# Designing a minibinder for an avian Sushi domain-containing protein

Target, a Sushi domain-containing protein from birds: ITCIDGKWQSPPHCEDVRCDPPRQIAGGSIDGIRKSKYMPGESANYQCWKNFKMTGPSTVVCKNGTWTELPTCKGQAGRCGTPPAIQSGELLHFPLLEYQEGDTVEYKCPDFYILEGSPTITCRSGQWTDPPVCRGRLKCVLGGQRLCDCSSCLLLRP

Starting binder: SLSRREMRRIINRMMAQVRLMQEWLEKRMRRLRKKGLTKSAEYKMYKNMYDMLEAILRILQAL

Predicted complex (target, then binder):
Amino acid sequence: ITCIDGKWQSPPHCEDVRCDPPRQIAGGSIDGIRKSKYMPGESANYQCWKNFKMTGPSTVVCKNGTWTELPTCKGQAGRCGTPPAIQSGELLHFPLLEYQEGDTVEYKCPDFYILEGSPTITCRSGQWTDPPVCRGRLKCVLGGQRLCDCSSCLLLRP
Amino acid sequence: SLSRREMRRIINRMMAQVRLMQEWLEKRMRRLRKKGLTKSAEYKMYKNMYDMLEAILRILQAL
């Protein structure tokens, strides 16, 4: 901190370059102790749970507050991991970490959204079938008229 | 008997399940907040569940 014109300057702004713990991945977790903070240059190792096989690098490194690319764990023997997240929708019930062949989960769209596709997906051959899409119904209100390009419009269901 | 590494893997899986439940609860609480229903019984129930899971998570993190 320096004094200029009889006044102290503002202290320098420091950004935290440490990393939060690496994100949770479907079908696996950090191997070893999960720290609350990681220093730049530190690494963490992932391991897939039983019935999941890793693709991508198992080791991730903290660089300037962000992790290098995380691995994926793909289900083996017909097992599926956590169901996919969808835009503007949610699972009806608590998700599990692991599902068996033939298990199903159901999605729900928020009020004023239309569910397109199947609300239920199935674990088949280690993969979830395609999840539904929650599509809003565009209603653009500007002076009582509808607008075709409605980036700021309220989405409503009829 | 279970090795230290195997016990750590079990704990990590438990923590992963807790975090997954918290994420689901947070999405529901966020939806209720958008509707202005933060004083509803449903919101308070989700908040209580979330807070209990947070306490469990902190215990697991200390193991």

The structures and binding effects described here, however plausible, are computed rather than measured.

## The middle and ends of the binder's first helix

Trial 1: What happens with R to S at position 13 and L to I at position 20?

Prediction: The pair comes out far behind the starting design, which remains the incumbent. Binder R13 originally lies against target W49 and forms a salt bridge with E98, while binder L20 nestles among target T82, P95, L96 and L97. The variant cannot be placed reliably on the target, and neither substitution can be blamed alone.

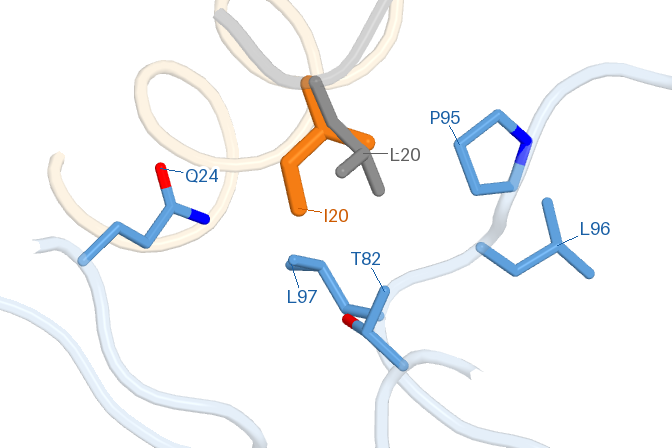
L to I at position 20, old side chain gray and new orange, with target T82, P95, L96 and L97 in blue. Only one of the repeated predictions is pictured each time, with dashes for its possible hydrogen bonds; some don't hold up in repeat predictions, and the text doesn't count them.

Trial 2: What does K to Y at position 35 do?

Prediction: Modelled binding is about unchanged, and lysine stays. Tyrosine gives up the salt bridge to target D111 without finding a lasting partner, and binder R28 loses its hydrogen bond to the target's L92 backbone. The bridge appears dispensable.

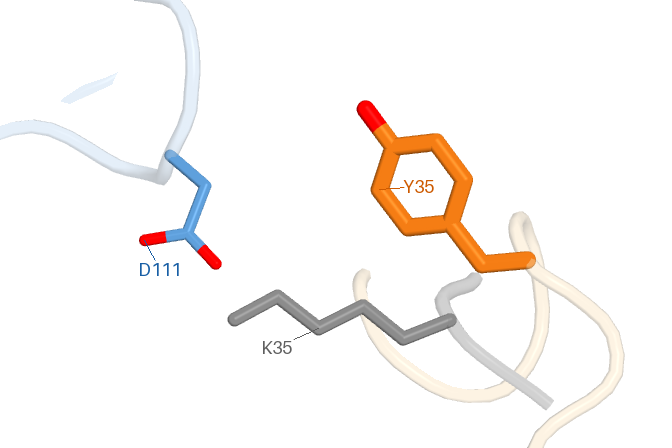
K to Y at position 35, with target D111.

Trial 3: How does R to M at position 31 fare?

Prediction: It draws level with the incumbent and is not adopted. Methionine still rests against target P110 but, being uncharged, cannot keep the salt bridge to E90. This charge pair also seems to contribute little.

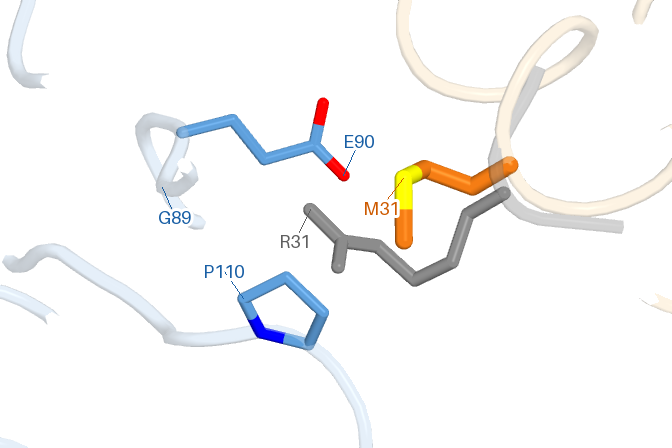
R to M at position 31, with target E90 and P110.

Trial 4: What about R to F at position 8?

Prediction: There is no clear difference, so the incumbent stands. Contact shifts from target G32 to the hydrophobic I33, a reasonable partner for a ring, while binder A16 loses its backbone hydrogen bond to target Q24.

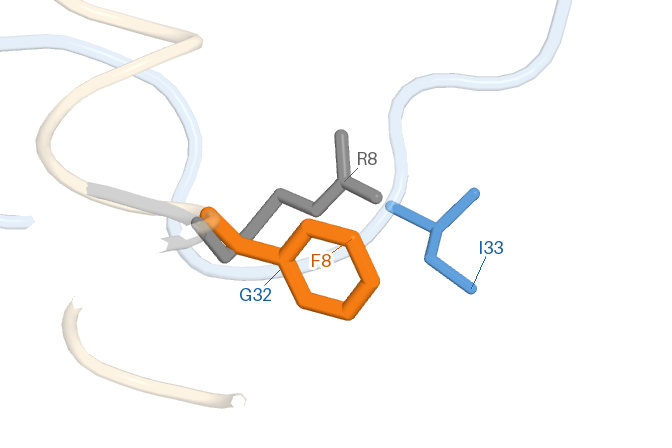
R to F at position 8, with target G32 and I33.

## The surface around target Q24, W49 and L97

Trial 5: What follows from A to M at position 16?

Prediction: The substitution is predicted to impair binding and is dropped. Binder A16 sits against target W49 and L97, its backbone hydrogen-bonded to Q24. Methionine also reaches target S29, but the hydrogen bond disappears, as does binder R19's packing against target R34. The longer side chain may nudge the helix out of place.

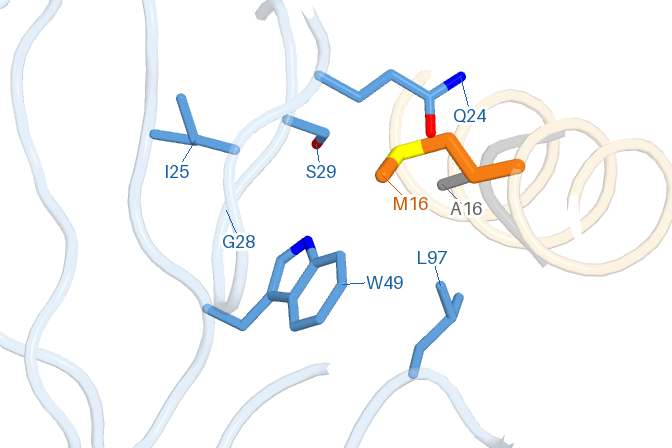
A to M at position 16, with target Q24, S29, W49 and L97.

Trial 6: And A to I at position 16 with R to W at position 19?

Prediction: This pair finishes behind the incumbent. Isoleucine meets target S29 but loses W49 and the hydrogen bond to Q24. Tryptophan removes a positive charge beside target R34, yet only grazes Q24, and binder L20 slips off target P95 and L96. Crowding at position 16 would fit both larger residues tried there, although the tryptophan may share responsibility.

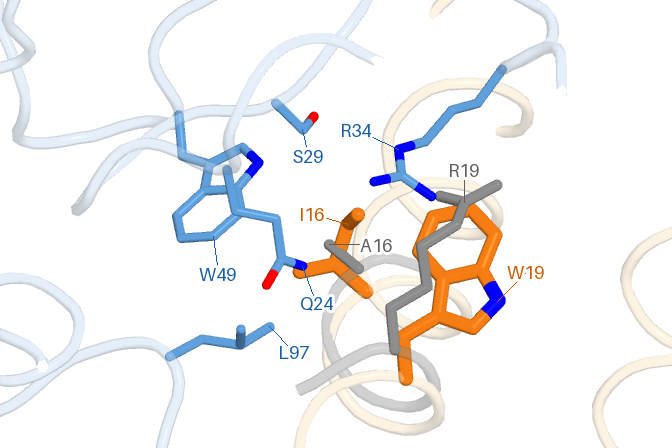
A to I at position 16 and R to W at position 19, with target Q24, S29, R34, W49 and L97.

Trial 7: What comes of R to M at position 13 and L to K at position 20?

Prediction: Together they are expected to impair binding severely, and neither is kept. No trustworthy bound arrangement emerges. Methionine cannot replace arginine's salt bridge to target E98, and lysine brings charge to leucine's largely nonpolar site, so either could be responsible.

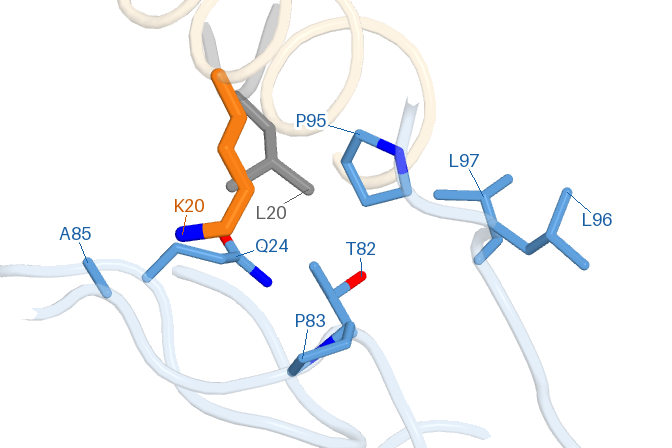
L to K at position 20, with target T82, P95, L96 and L97.

## The target's F94 loop and the interface edges

Trial 8: What does W to V at position 24 change?

Prediction: The design roughly ties with the incumbent, which stays. Binder W24 hydrogen-bonds to the target backbone at L91 and H93 and leans on H93, F94 and P95. Valine retains only F94 and P95. Binder L20 also loses target L96 and L97, while binder K27 gains a hydrogen bond to the target's G89 backbone, perhaps compensating.

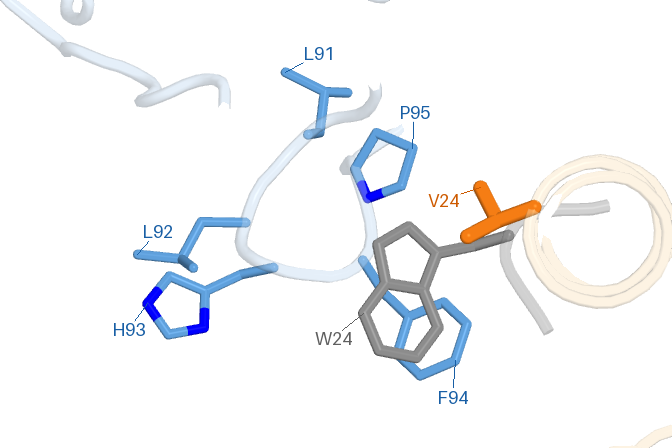
W to V at position 24, with target L91 through P95.

Trial 9: How do R to K at position 19 and R to E at position 33 fare?

Prediction: Computed binding hardly moves, and neither is carried forward. Lysine leaves a positive charge near target R34, and position 33 has no persistent target contact before or after. Binder R5 gains a salt bridge to target D31, while binder A16 loses its hydrogen bond to target Q24.

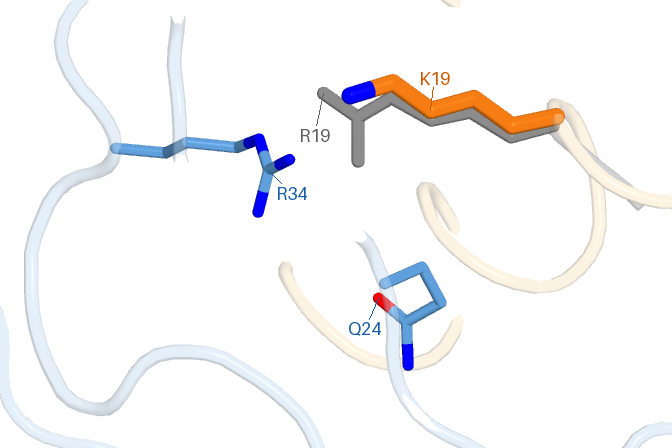
R to K at position 19, with target Q24 and R34.

Trial 10: What about W to F at position 24?

Prediction: This design comes out ahead and becomes the incumbent. Phenylalanine gives up tryptophan's hydrogen bonds but packs against target L91 as well as H93, F94 and P95. Binder K27 gains a hydrogen bond to the target's G89 backbone, though binder R28 now lies near the like-charged target K108. Valine also allows that K27 bond without an overall gain, suggesting that the compact ring's fit matters.

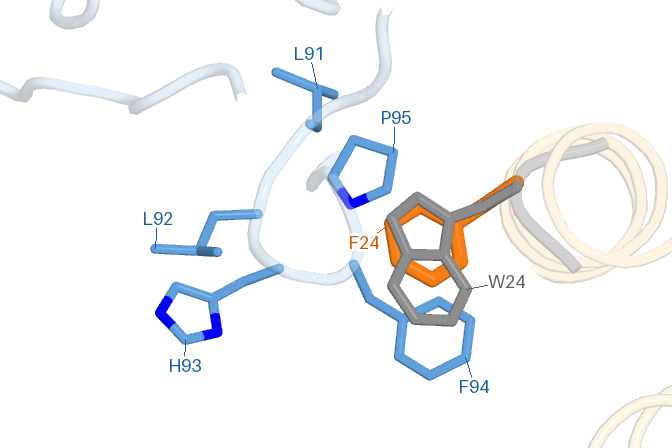
W to F at position 24, with target L91 through P95.

Trial 11: What is the effect of L to V at position 25?

Prediction: It falls behind the new incumbent. Both side chains touch target F94, so the contacts alone do not explain the loss. Valine's shorter reach or lower helix propensity might contribute.

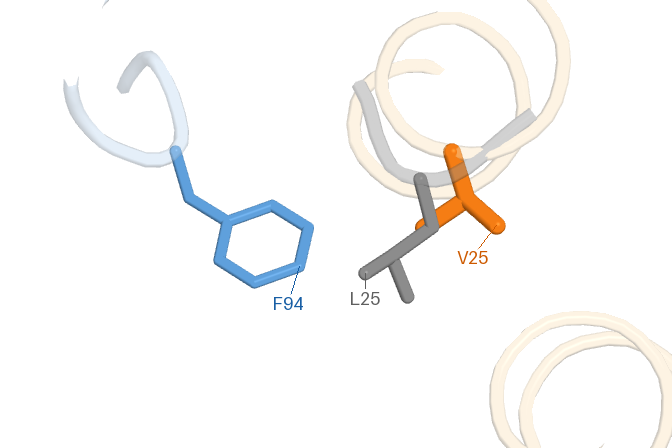
L to V at position 25, with target F94.

Trial 12: What happens with F to W at position 24 and L to I at position 25?

Prediction: The pair is predicted to impair binding and is set aside. Tryptophan recovers its hydrogen bonds but loses the packing against target L91, and isoleucine no longer holds target F94. Undoing the phenylalanine substitution could itself explain the decline, leaving isoleucine's share uncertain.

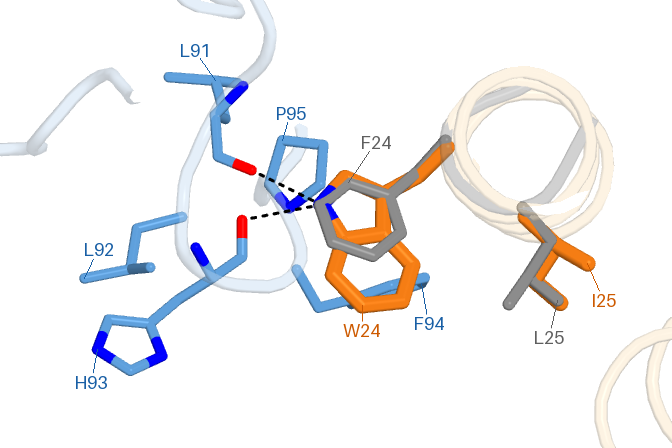
F to W at position 24 and L to I at position 25, with target L91 through P95.

## Side chains and backbone from target T82 to E98

Trial 13: How does L to H at position 20 compare?

Prediction: It lands far behind, so leucine stays. Histidine keeps target T82 and L97 but trades P95 and L96 for Q24. A new hydrogen bond from binder E23 to target Q24 does not rescue it. A polar ring probably suits this hydrophobic site poorly, and every replacement tried here accompanies a large predicted loss.

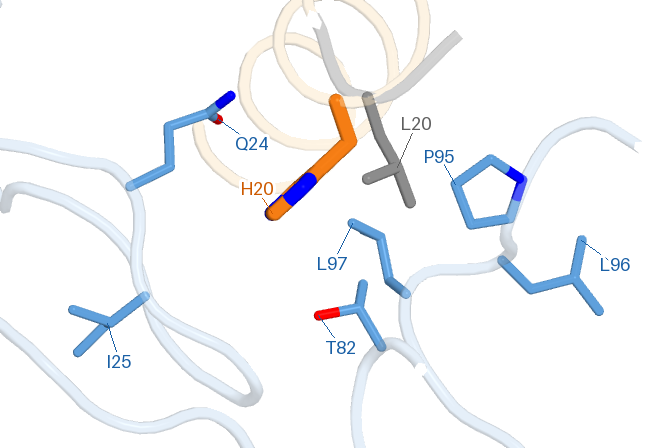
L to H at position 20, with target Q24, T82, P95, L96 and L97.

Trial 14: What follows from F to W at position 24 and R to K at position 28?

Prediction: The combination trails the incumbent. Lysine preserves the salt bridge to target E90 but lacks arginine's hydrogen bonds to the L91 and L92 backbone. Tryptophan again bonds to target L91 and H93, while binder K27 loses its bond to target G89. With tryptophan restored too, lysine's own cost is unclear.

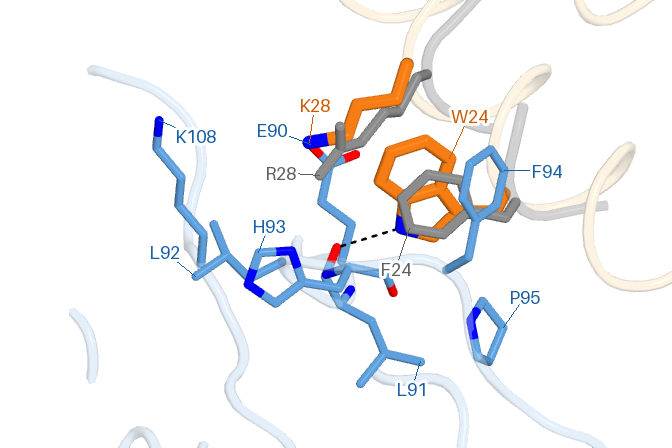
F to W at position 24 and R to K at position 28, with target E90 through P95 and K108.

Trial 15: And R to I at position 13 with K to Q at position 27?

Prediction: Modelled binding is greatly impaired, and the incumbent holds. Isoleucine loses target W49 and the E98 salt bridge, merely brushing L97. Glutamine keeps the hydrogen bond to the target backbone at G89 but not I86. Position 13 seems the likelier cause, although it is never changed alone.

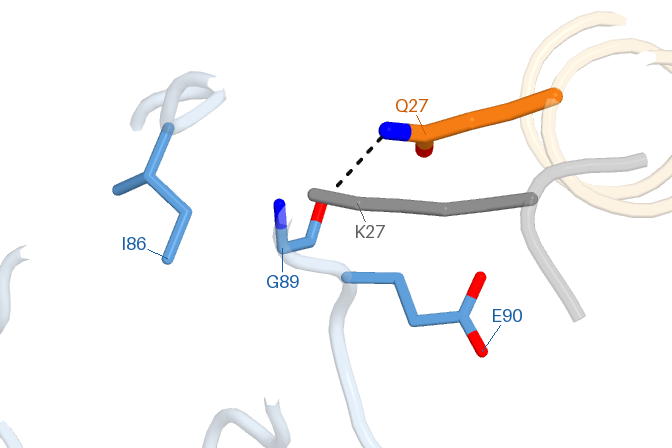
K to Q at position 27, with target I86, G89 and E90.

Trial 16: What do R to Q at position 8 and M to W at position 21 do?

Prediction: They are predicted to improve binding, and both are kept. Binder R8 has no stable contact in the incumbent, whereas glutamine touches target G32. Binder M21 meets only target F94, while tryptophan covers F94 and P95 and hydrogen-bonds to the P95 backbone. Its broad ring and NH donor offer a plausible explanation, but the two substitutions' effects cannot be separated.

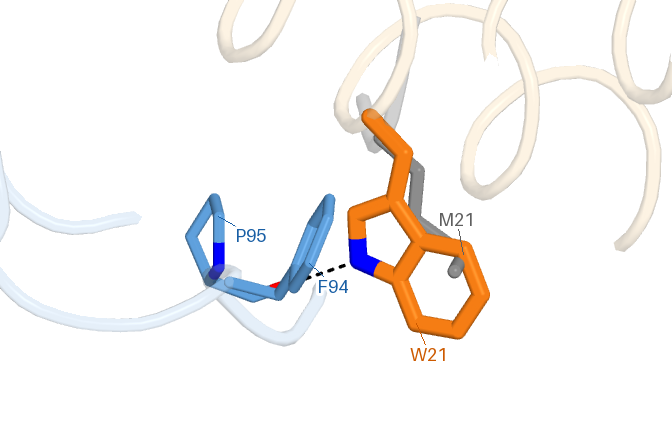
M to W at position 21, with target F94 and P95.

## The whole interface

The best design carries R to Q at position 8, M to W at position 21 and W to F at position 24. It comes out far ahead of the start in the prediction, with a confidently modelled interface.

Final binder: SLSRREMQRIINRMMAQVRLWQEFLEKRMRRLRKKGLTKSAEYKMYKNMYDMLEAILRILQAL

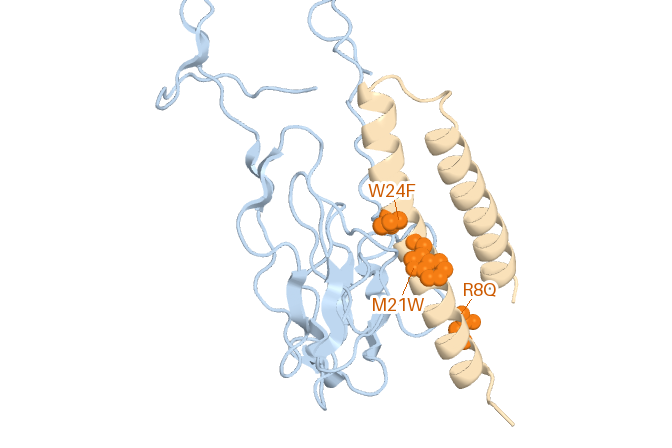
The final complex, with the target pale blue, the binder pale orange and side chains that differ from the start as orange spheres.

The predictions favor a helix with a closely fitted hydrophobic face along the target's L91–L97 loop. On the binder, that means leucine at 20, phenylalanine at 24, leucine at 25 and probably tryptophan at 21, which is tested only alongside glutamine at 8. They also favor a small alanine at 16 and, on evidence from paired substitutions, arginine at 13 to span target W49 and E98.

The charges at binder positions 8, 31 and 35 appear individually replaceable. The changes to avoid, according to the predictions, are polar residues at 20, added bulk at 16, valine at 25, a return to tryptophan at 24 and, most likely, removing the arginine at 13.